# Substitutions in a nanobody against a DUF7709 domain-containing protein

The target is a DUF7709 domain-containing protein.

Target sequence: MTKVAGLDQLSVINQKVVGEGEVLPQVVLKDGSQVQTGTVATMLHNIELYNVGQRGQIEEELKIAIPTLVKVGLFDLFQVDEWINGTNAGRTFVGLHAKAYLQQKEQENN

Starting nanobody, numbered sequentially along the chain: QVQLQESGGGLVQAGGSLRLSCAASGSISNIDYMGWYRQAPGKQREFVAISFQTIKQYAGSVKGRFTISRDNAKNTVYLQMNSLEPEDTAVYYCNVNADYNDYWGQGTQVTVSA

Predicted structure:
């Protein structure tokens, strides 16, 4: 079982999108990776906050989510270039940082 | 706190070239990304090109004709526009993300005559 980067931070961060007392479980995927549930929902929430002008912590939370978003296949379905080429500022931020993450992972494997 | 100065726009015949410049000045600690957007009359603003780290990304309609570059020492981004077409006519806006803020230039007009 391999914890995806950011797991511990996301367990706290993702509480922002659920009601008090709700538990967002961590799950182990078929490849043995451990991920925090609620990460896509939290990303959507933080993109909305980004788009109305919130920065700093919101940017850090979006970046922390990227390894998990990559692991669960979000960018296999919605290619990072599609996020960058639009006019939604928060989508562009996420797309750029996800693309940089993916390029770095490719360089590490060479 | 950051000011953007765009230049290089103008009137050019189809097939011609222009080079846009955008210099960021003021109190800047860290520039994350710099890019270009454009807006033609009656249309929505659209993405043109963006430079982030080693990434250079282009809209499909300009790929192969436009080249984005940066001079990090001068905090300046450039857009070299070659093989211009009348459909490239628009106001071009510089966009800079720096120090936890998004900044936009005032726009520079590019007009491509047939």
């Amino acid at each position: 079982m391999t914890k995806v980067a950011g797991l511990d931070q996301l367990s706290v961060i993702n509480q922002k999108v659920v009601g008090e007392g709700e538990v967002l479980p961590q799950v182990v995927l078929k490849d043995g990776s451990q991920v925090q549930t609620g990460t896509v929902a939290t990303m959507l929430h933080n993109i909305e906050l980004y788009n109305v002008g919130q920065r700093g912590q919101i940017e850090e939370e979006l970046k922390i989510a990227i390894p998990t978003l990559v692991k669960v296949g979000l960018f296999d379905l919605f290619q990072v270039d599609e996020w960058i080429n639009g006019t939604n500022a928060g989508r562009t931020f996420v797309g750029l940082h996800a693309k940089a993450y993916l390029q770095q992972k490719e360089q590490e494997n060479n | 706190q950051v000011q953007l100065q765009e230049s290089g726009g103008g009137l050019v015949q189809a097939g011609g070239s222009l080079r846009l410049s955008c210099a960021a000045s003021g109190s800047i600690s860290n520039i994350d990304y710099m890019g270009w957007y454009r807006q033609a009359p009656g249309k929505q603003r659209e993405f043109v090109a963006i430079s982030f780290q080693t990434i250079k990304q282009y809209a499909g309609s300009v790929k192969g004709r436009f080249t984005i570059s940066r001079d990090n020492a001068k905090n300046t981004v450039y857009l070299q526009m070659n093989s211009l077409e009348p459909e490239d006519t628009a106001v071009y806006y510089c966009n800079v993300n720096a120090d936890y803020n998004d900044y936009w230039g005032q726009g520079t007009q590019v007009t491509v005559s047939a």

All structures and binding effects here are computed rather than measured, and may be mistaken.

## 1. Positions 52 and 57

The first mutant changes the nanobody's phenylalanine 52 to tyrosine and glutamine 57 to valine, both in CDR2. Phe52 rests on target Leu96 and His97. Gln57 lies against target Asp81, Ile84 and Asn85, hydrogen-bonding to Asn85 and Lys99.

The predicted effect is strongly negative, and no reliable pose emerges. Valine cannot make glutamine's side-chain hydrogen bonds, but the added hydroxyl at 52 could also be responsible.

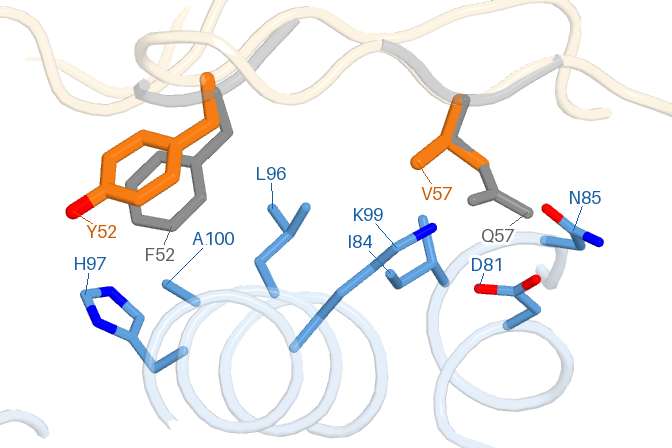
Tyr52 and Val57 overlaid on the parent's pose near target Asn85, Leu96, His97 and Lys99, with old side chains gray, new ones orange and target residues blue. Throughout, dashed lines are the polar contacts of just the one model drawn; the text counts only contacts that most of the models share.

## 2. Positions 33 and 52

Tyrosine 33 to isoleucine, in CDR1, is paired with phenylalanine 52 to leucine. Both original rings touch target Leu96.

The mutant ranks far lower and cannot be placed with confidence. Smaller aliphatic groups may cover this helix poorly, though the two effects cannot be separated.

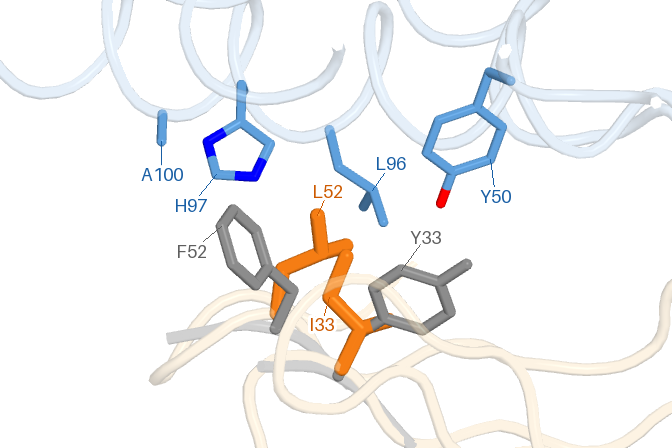
Ile33 and Leu52 overlaid on the parent's pose near target Tyr50, Leu96 and His97.

## 3. Position 57

Changing glutamine 57 to asparagine shortens the amide side chain that hydrogen-bonds to target Asn85 and Lys99.

Predicted affinity increases greatly, and this mutant becomes the parent, the design that receives further substitutions. Asn57 keeps those bonds, adds one to target Asp81 and still touches Ile84. The nanobody's Tyr58 backbone now bonds to target Asn85, and its framework Phe47 reaches target Gly86. The shorter side chain probably lets this loop settle closer.

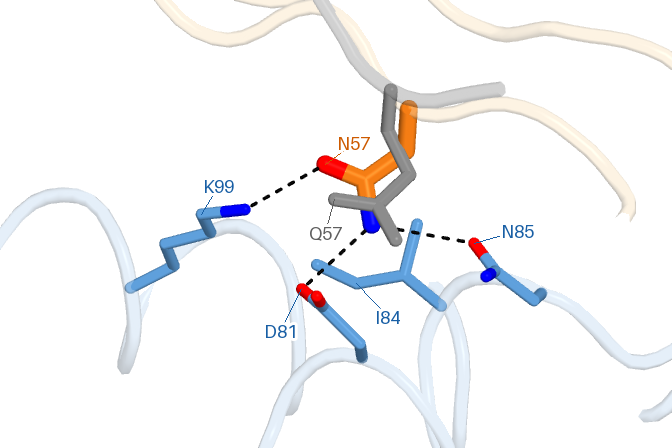
Glutamine 57 to asparagine, with target Asp81, Ile84, Asn85 and Lys99.

## 4. Positions 53 and 57

This mutant combines glutamine 53 to glutamate with asparagine 57 to valine. Gln53, in CDR2, only grazes target Ala100, whereas Asn57 bonds to target Asp81, Asn85 and Lys99.

The pair is predicted to be very damaging, leaving no dependable pose. Loss of the amide at 57 is the likelier cause, given how little Gln53 touches.

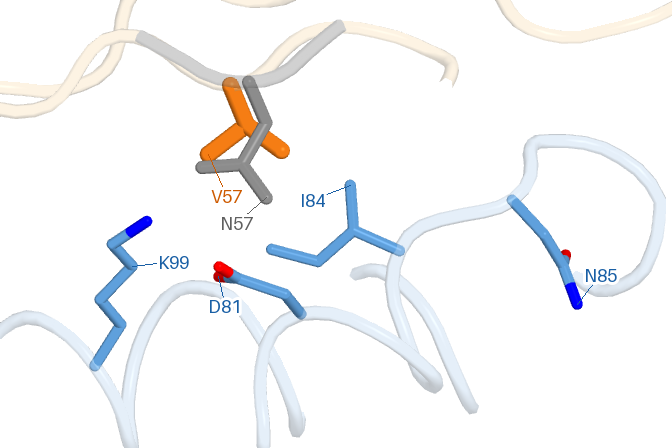
Asparagine 57 to valine, with target Asp81, Ile84, Asn85 and Lys99.

## 5. Position 57

Changing asparagine 57 to serine offers a small hydroxyl to target Asp81, Asn85 and Lys99 in place of the amide.

This is predicted to impair binding severely. Ser57 retains only the bond to Asp81. The nanobody also loses the bonds from its Tyr58 backbone to target Asn85 and from its Asn97 to target Tyr50. Polarity alone seems insufficient: serine is probably too short to bridge these partners.

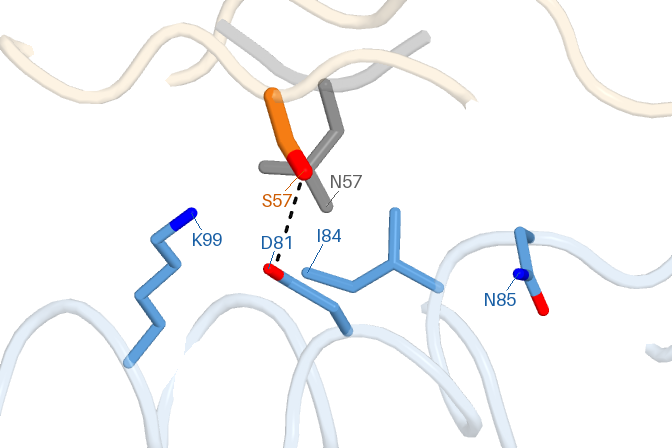
Asparagine 57 to serine, with target Asp81, Ile84, Asn85 and Lys99.

## 6. Positions 57 and 102

Asparagine 57 to isoleucine accompanies aspartate 102 to glycine. Asn57 occupies the polar site around target Asn85, and Asp102, in CDR3, forms a salt bridge with target Arg55.

The mutant ranks far below the parent, with its placement unresolved. Both substitutions remove polar groups that engage the target, so either could explain the result.

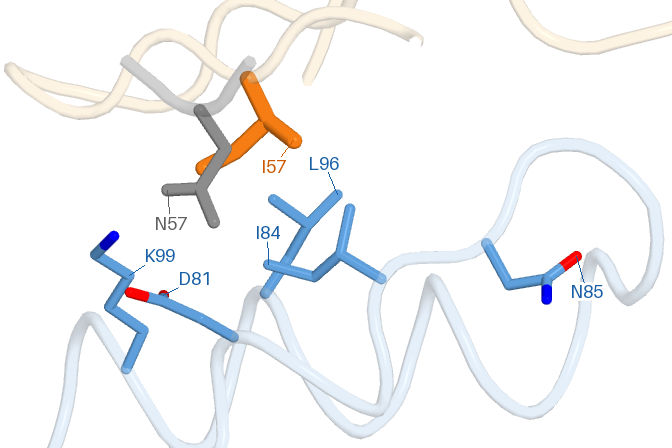
Asparagine 57 to isoleucine, with target Asp81, Asn85, Leu96 and Lys99.

## 7. Position 32

Changing aspartate 32 to glutamate lengthens a CDR1 acid that hydrogen-bonds to target His97 and sits near the like charge of target Glu59.

The substitution is predicted to be tolerated, without real gain, and the parent stays. Glu32 keeps the His97 bond and avoids Glu59, a relief that apparently matters little.

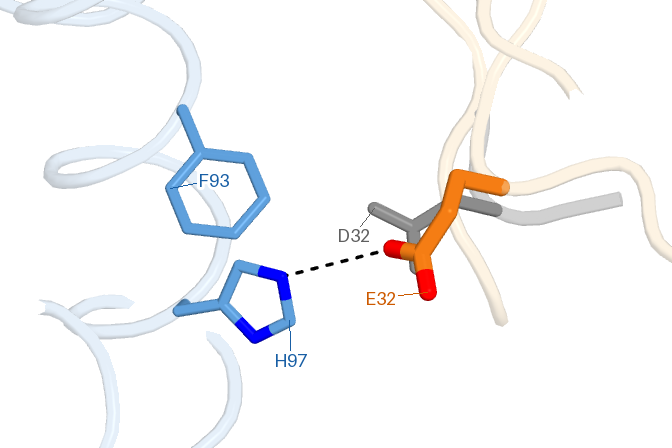
Aspartate 32 to glutamate, with target Phe93 and His97.

## 8. Positions 32 and 53

Here aspartate 32 to glutamate joins glutamine 53 to glutamate. Asp32 bonds to target His97, and Gln53 brushes target Ala100.

The predicted effect is negative. Both contacts persist, but Glu32 stays near target Glu59 this time. Charge repulsion may contribute, although the parent has the same unfavorable pairing.

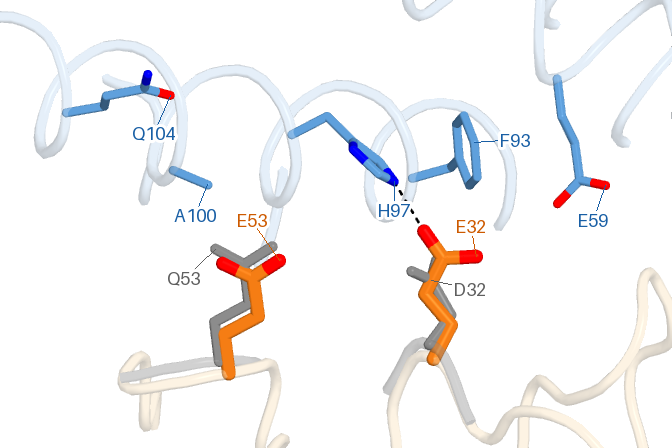
Glu32 and Glu53, with target Glu59, His97, Ala100 and Gln104.

## 9. Position 53

Glutamine 53 to glutamate now stands alone, adding charge at a marginal contact with target Ala100.

Predicted affinity is essentially unchanged, and the substitution is not kept. Glu53 remains peripheral. Since each glutamate is neutral separately, the loss in mutant 8 seems to come from combining them, for reasons the contacts leave unclear.

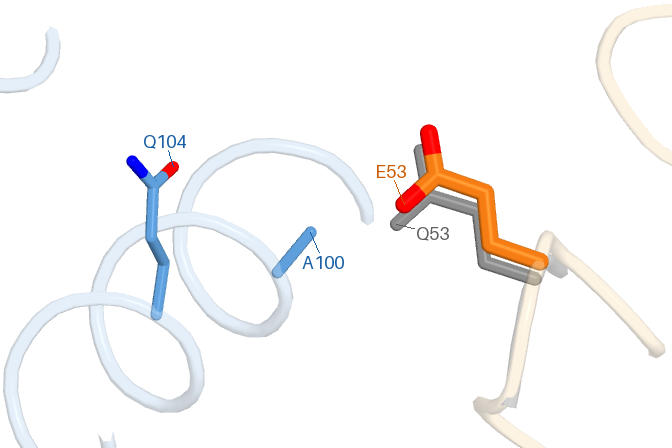
Glutamine 53 to glutamate, with target Ala100 and Gln104.

## 10. Position 57

Asparagine 57 to valine, by itself, replaces the amide bonded to target Asp81, Asn85 and Lys99.

Predicted affinity decreases sharply, and no credible pose is found. Valine alone is thus enough to account for mutant 4, probably because a branched hydrocarbon leaves these polar partners unsatisfied.

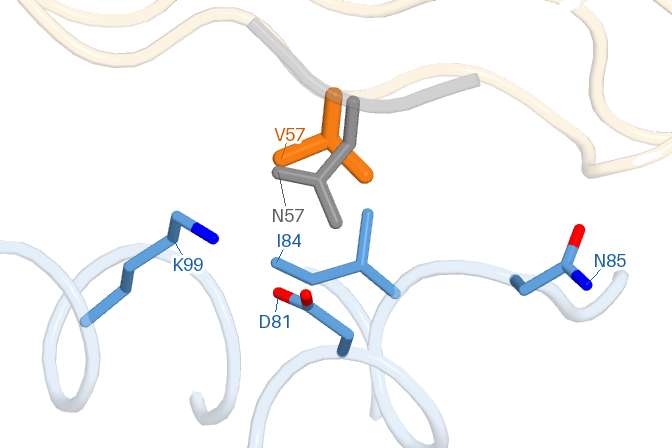
Asparagine 57 to valine, with target Asp81, Ile84, Asn85 and Lys99.

## 11. Positions 55 and 100

The substitutions are isoleucine 55 to valine and tyrosine 100 to aspartate. Ile55, in CDR2, lies on target Lys99, Ala100 and Gln103. Tyr100, in CDR3, touches target Gly56 and Glu59 and hydrogen-bonds to Glu60.

Together they are predicted to be highly damaging. Val55 no longer reaches Gln103, and Asp100 brings negative charge beside Glu59. The nanobody's Asp32 and Asn57 also lose their bonds to target His97 and Asn85, respectively. Repulsion and reduced packing may both contribute.

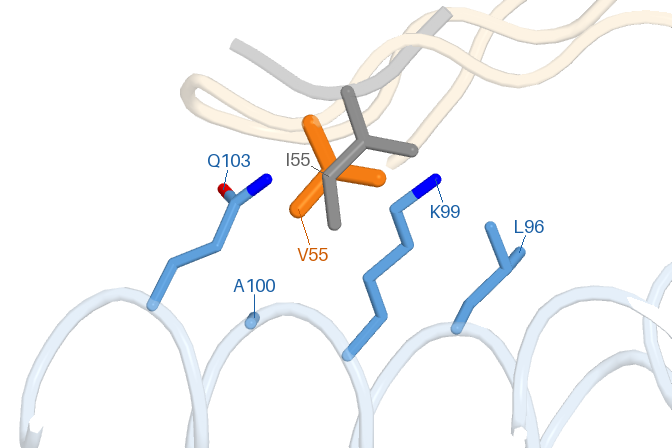
Isoleucine 55 to valine, with target Leu96, Lys99, Ala100 and Gln103.

## 12. Positions 32 and 101

Aspartate 32 to glutamate returns alongside asparagine 101 to glycine. Asp32 bonds to target His97, while Asn101, in CDR3, has no consistent partner.

The mutant ranks higher, and both substitutions pass into the new parent. Glu32 keeps the His97 bond clear of target Glu59. Gly101 grazes target Arg55, whose salt bridge to nanobody Asp102 disappears. Because Glu32 alone was neutral, the gain presumably needs glycine, perhaps for its backbone freedom; the contacts do not explain it.

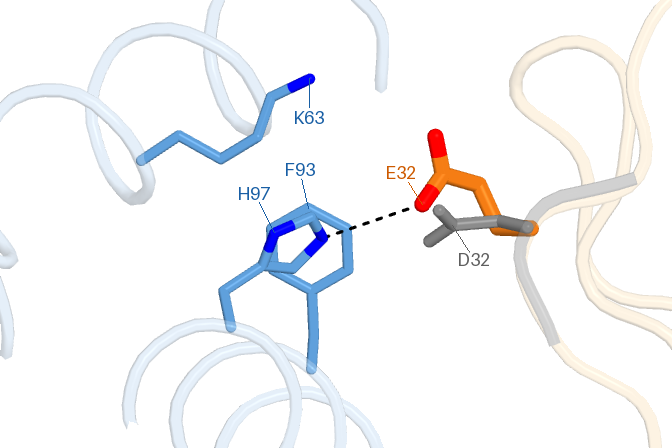
Aspartate 32 to glutamate, with target Lys63, Phe93 and His97.

## 13. Positions 52 and 55

Phenylalanine 52 to threonine is combined with isoleucine 55 to methionine. The original pair covers the target helix at Leu96, His97, Lys99, Ala100 and Gln103.

The predicted effect is strongly negative, and the nanobody adopts another pose. Thr52 merely skims target Ile84, and Met55 skims target Gly86, Thr87 and Thr92. The original hydrophobic pair probably helps fix the orientation.

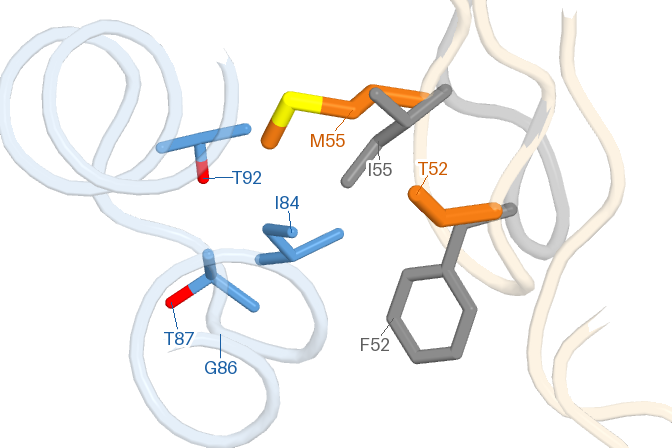
Thr52 and Met55 near target Ile84, Gly86, Thr87 and Thr92, with the parent overlaid on the mutant's pose.

## 14. Positions 33 and 97

This mutant changes tyrosine 33 to glutamine and, in CDR3, asparagine 97 to lysine. Both original residues hydrogen-bond to target Tyr50, and Tyr33 also touches target Leu96.

The pair is predicted to be advantageous and is carried forward. Gln33 still touches Leu96, while Lys97 lies along target Tyr50 and Phe93 and forms a salt bridge with target Glu59. Nanobody Asp102 regains target Arg55, though Glu32 loses target His97 and Ile55 loses target Gln103. Lysine plausibly suits a site with aromatic walls and a nearby acid, but neither substitution is tested alone.

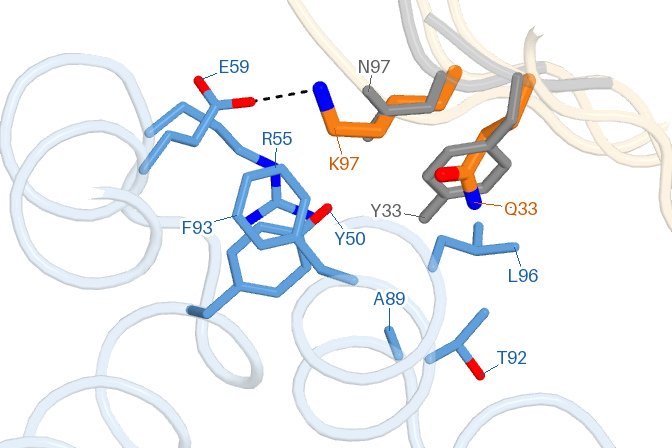
Gln33 and Lys97, with target Tyr50, Glu59, Phe93 and Leu96.

## 15. Positions 57 and 102

Asparagine 57 to aspartate comes with aspartate 102 to tyrosine. Asn57 bonds to target Asp81, Asn85 and Lys99, and Asp102 pairs with target Arg55.

The combination is predicted to impair binding greatly. Asp57 forms a salt bridge with Lys99 but faces the like charge of Asp81. Tyr102 bonds to target Tyr50 and also touches Arg55 and Ala89, while nanobody Lys97 loses Tyr50. Replacing the amide's hydrogen-bond donor with a charge is a likely cause, though tyrosine may share responsibility.

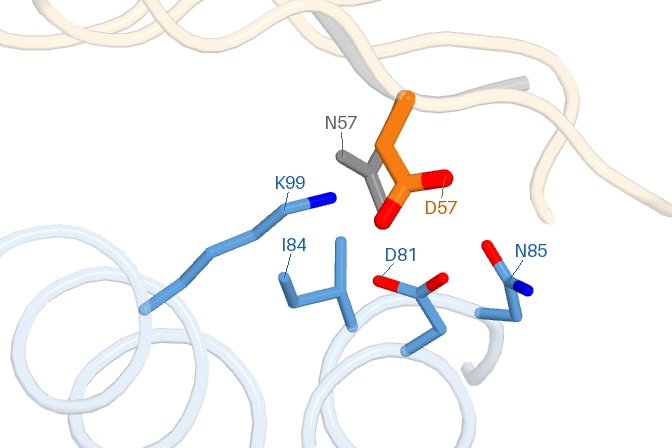
Asparagine 57 to aspartate, with target Asp81, Ile84, Asn85 and Lys99.

## 16. Position 102

Changing aspartate 102 to glutamine neutralizes the side chain paired with target Arg55.

The mutant ranks about level with the parent, which is retained. Gln102 hydrogen-bonds to Arg55, suggesting that a neutral polar partner suffices here.

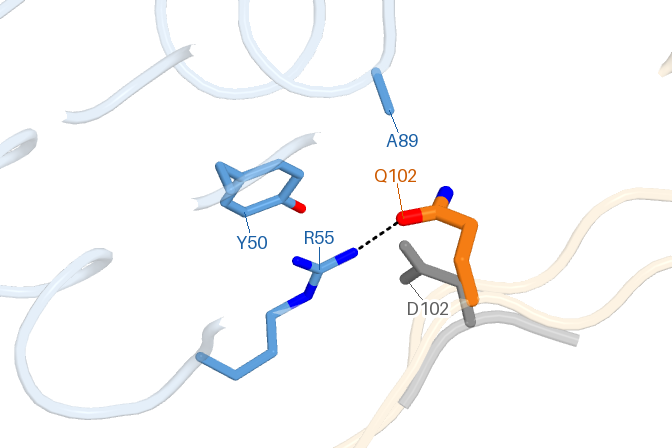
Aspartate 102 to glutamine, with target Tyr50, Arg55 and Ala89.

## What the target favors

The best design is mutant 14, which carries Glu32, Gln33, Asn57, Lys97 and Gly101. It ranks far above the start and has a confidently predicted interface.

Final sequence: QVQLQESGGGLVQAGGSLRLSCAASGSISNIEQMGWYRQAPGKQREFVAISFQTIKNYAGSVKGRFTISRDNAKNTVYLQMNSLEPEDTAVYYCNVKADYGDYWGQGTQVTVSA

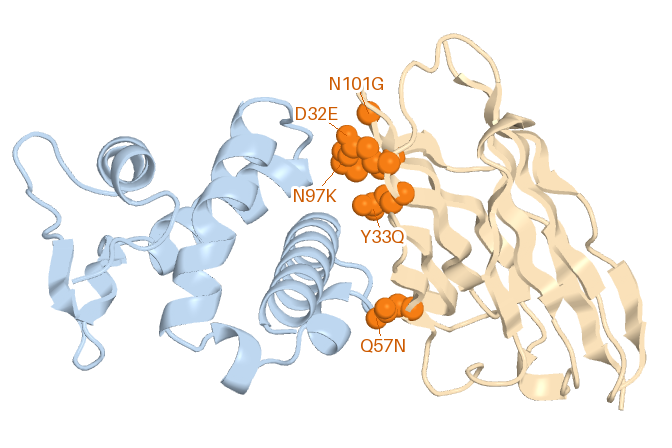
The final complex, with the target pale blue, the nanobody pale orange and side chains that differ from the start as orange spheres.

The predictions most clearly favor asparagine at nanobody position 57, a short, neutral amide that bridges target Asp81, Asn85 and Lys99. The nanobody's Tyr58 backbone, Phe47 and Tyr37 hold the adjoining target loop from Asn85 to Thr87.

On less direct evidence, they favor keeping the nanobody's hydrophobic Phe52 and Ile55, alongside Ile50, against the target helix from Leu96 to Ala100. Nanobody Lys97, accompanied by Gln33, supplies a long, positive side chain for target Tyr50, Phe93 and Glu59. In CDR3, glycine appears helpful at 101, and either aspartate or glutamine at 102 serves target Arg55.

The predictions disfavor a longer, smaller or nonpolar side chain at 57. Combined substitutions also argue against an acid at 57 or 100, glutamates at both 32 and 53, and giving up the phenylalanine at 52.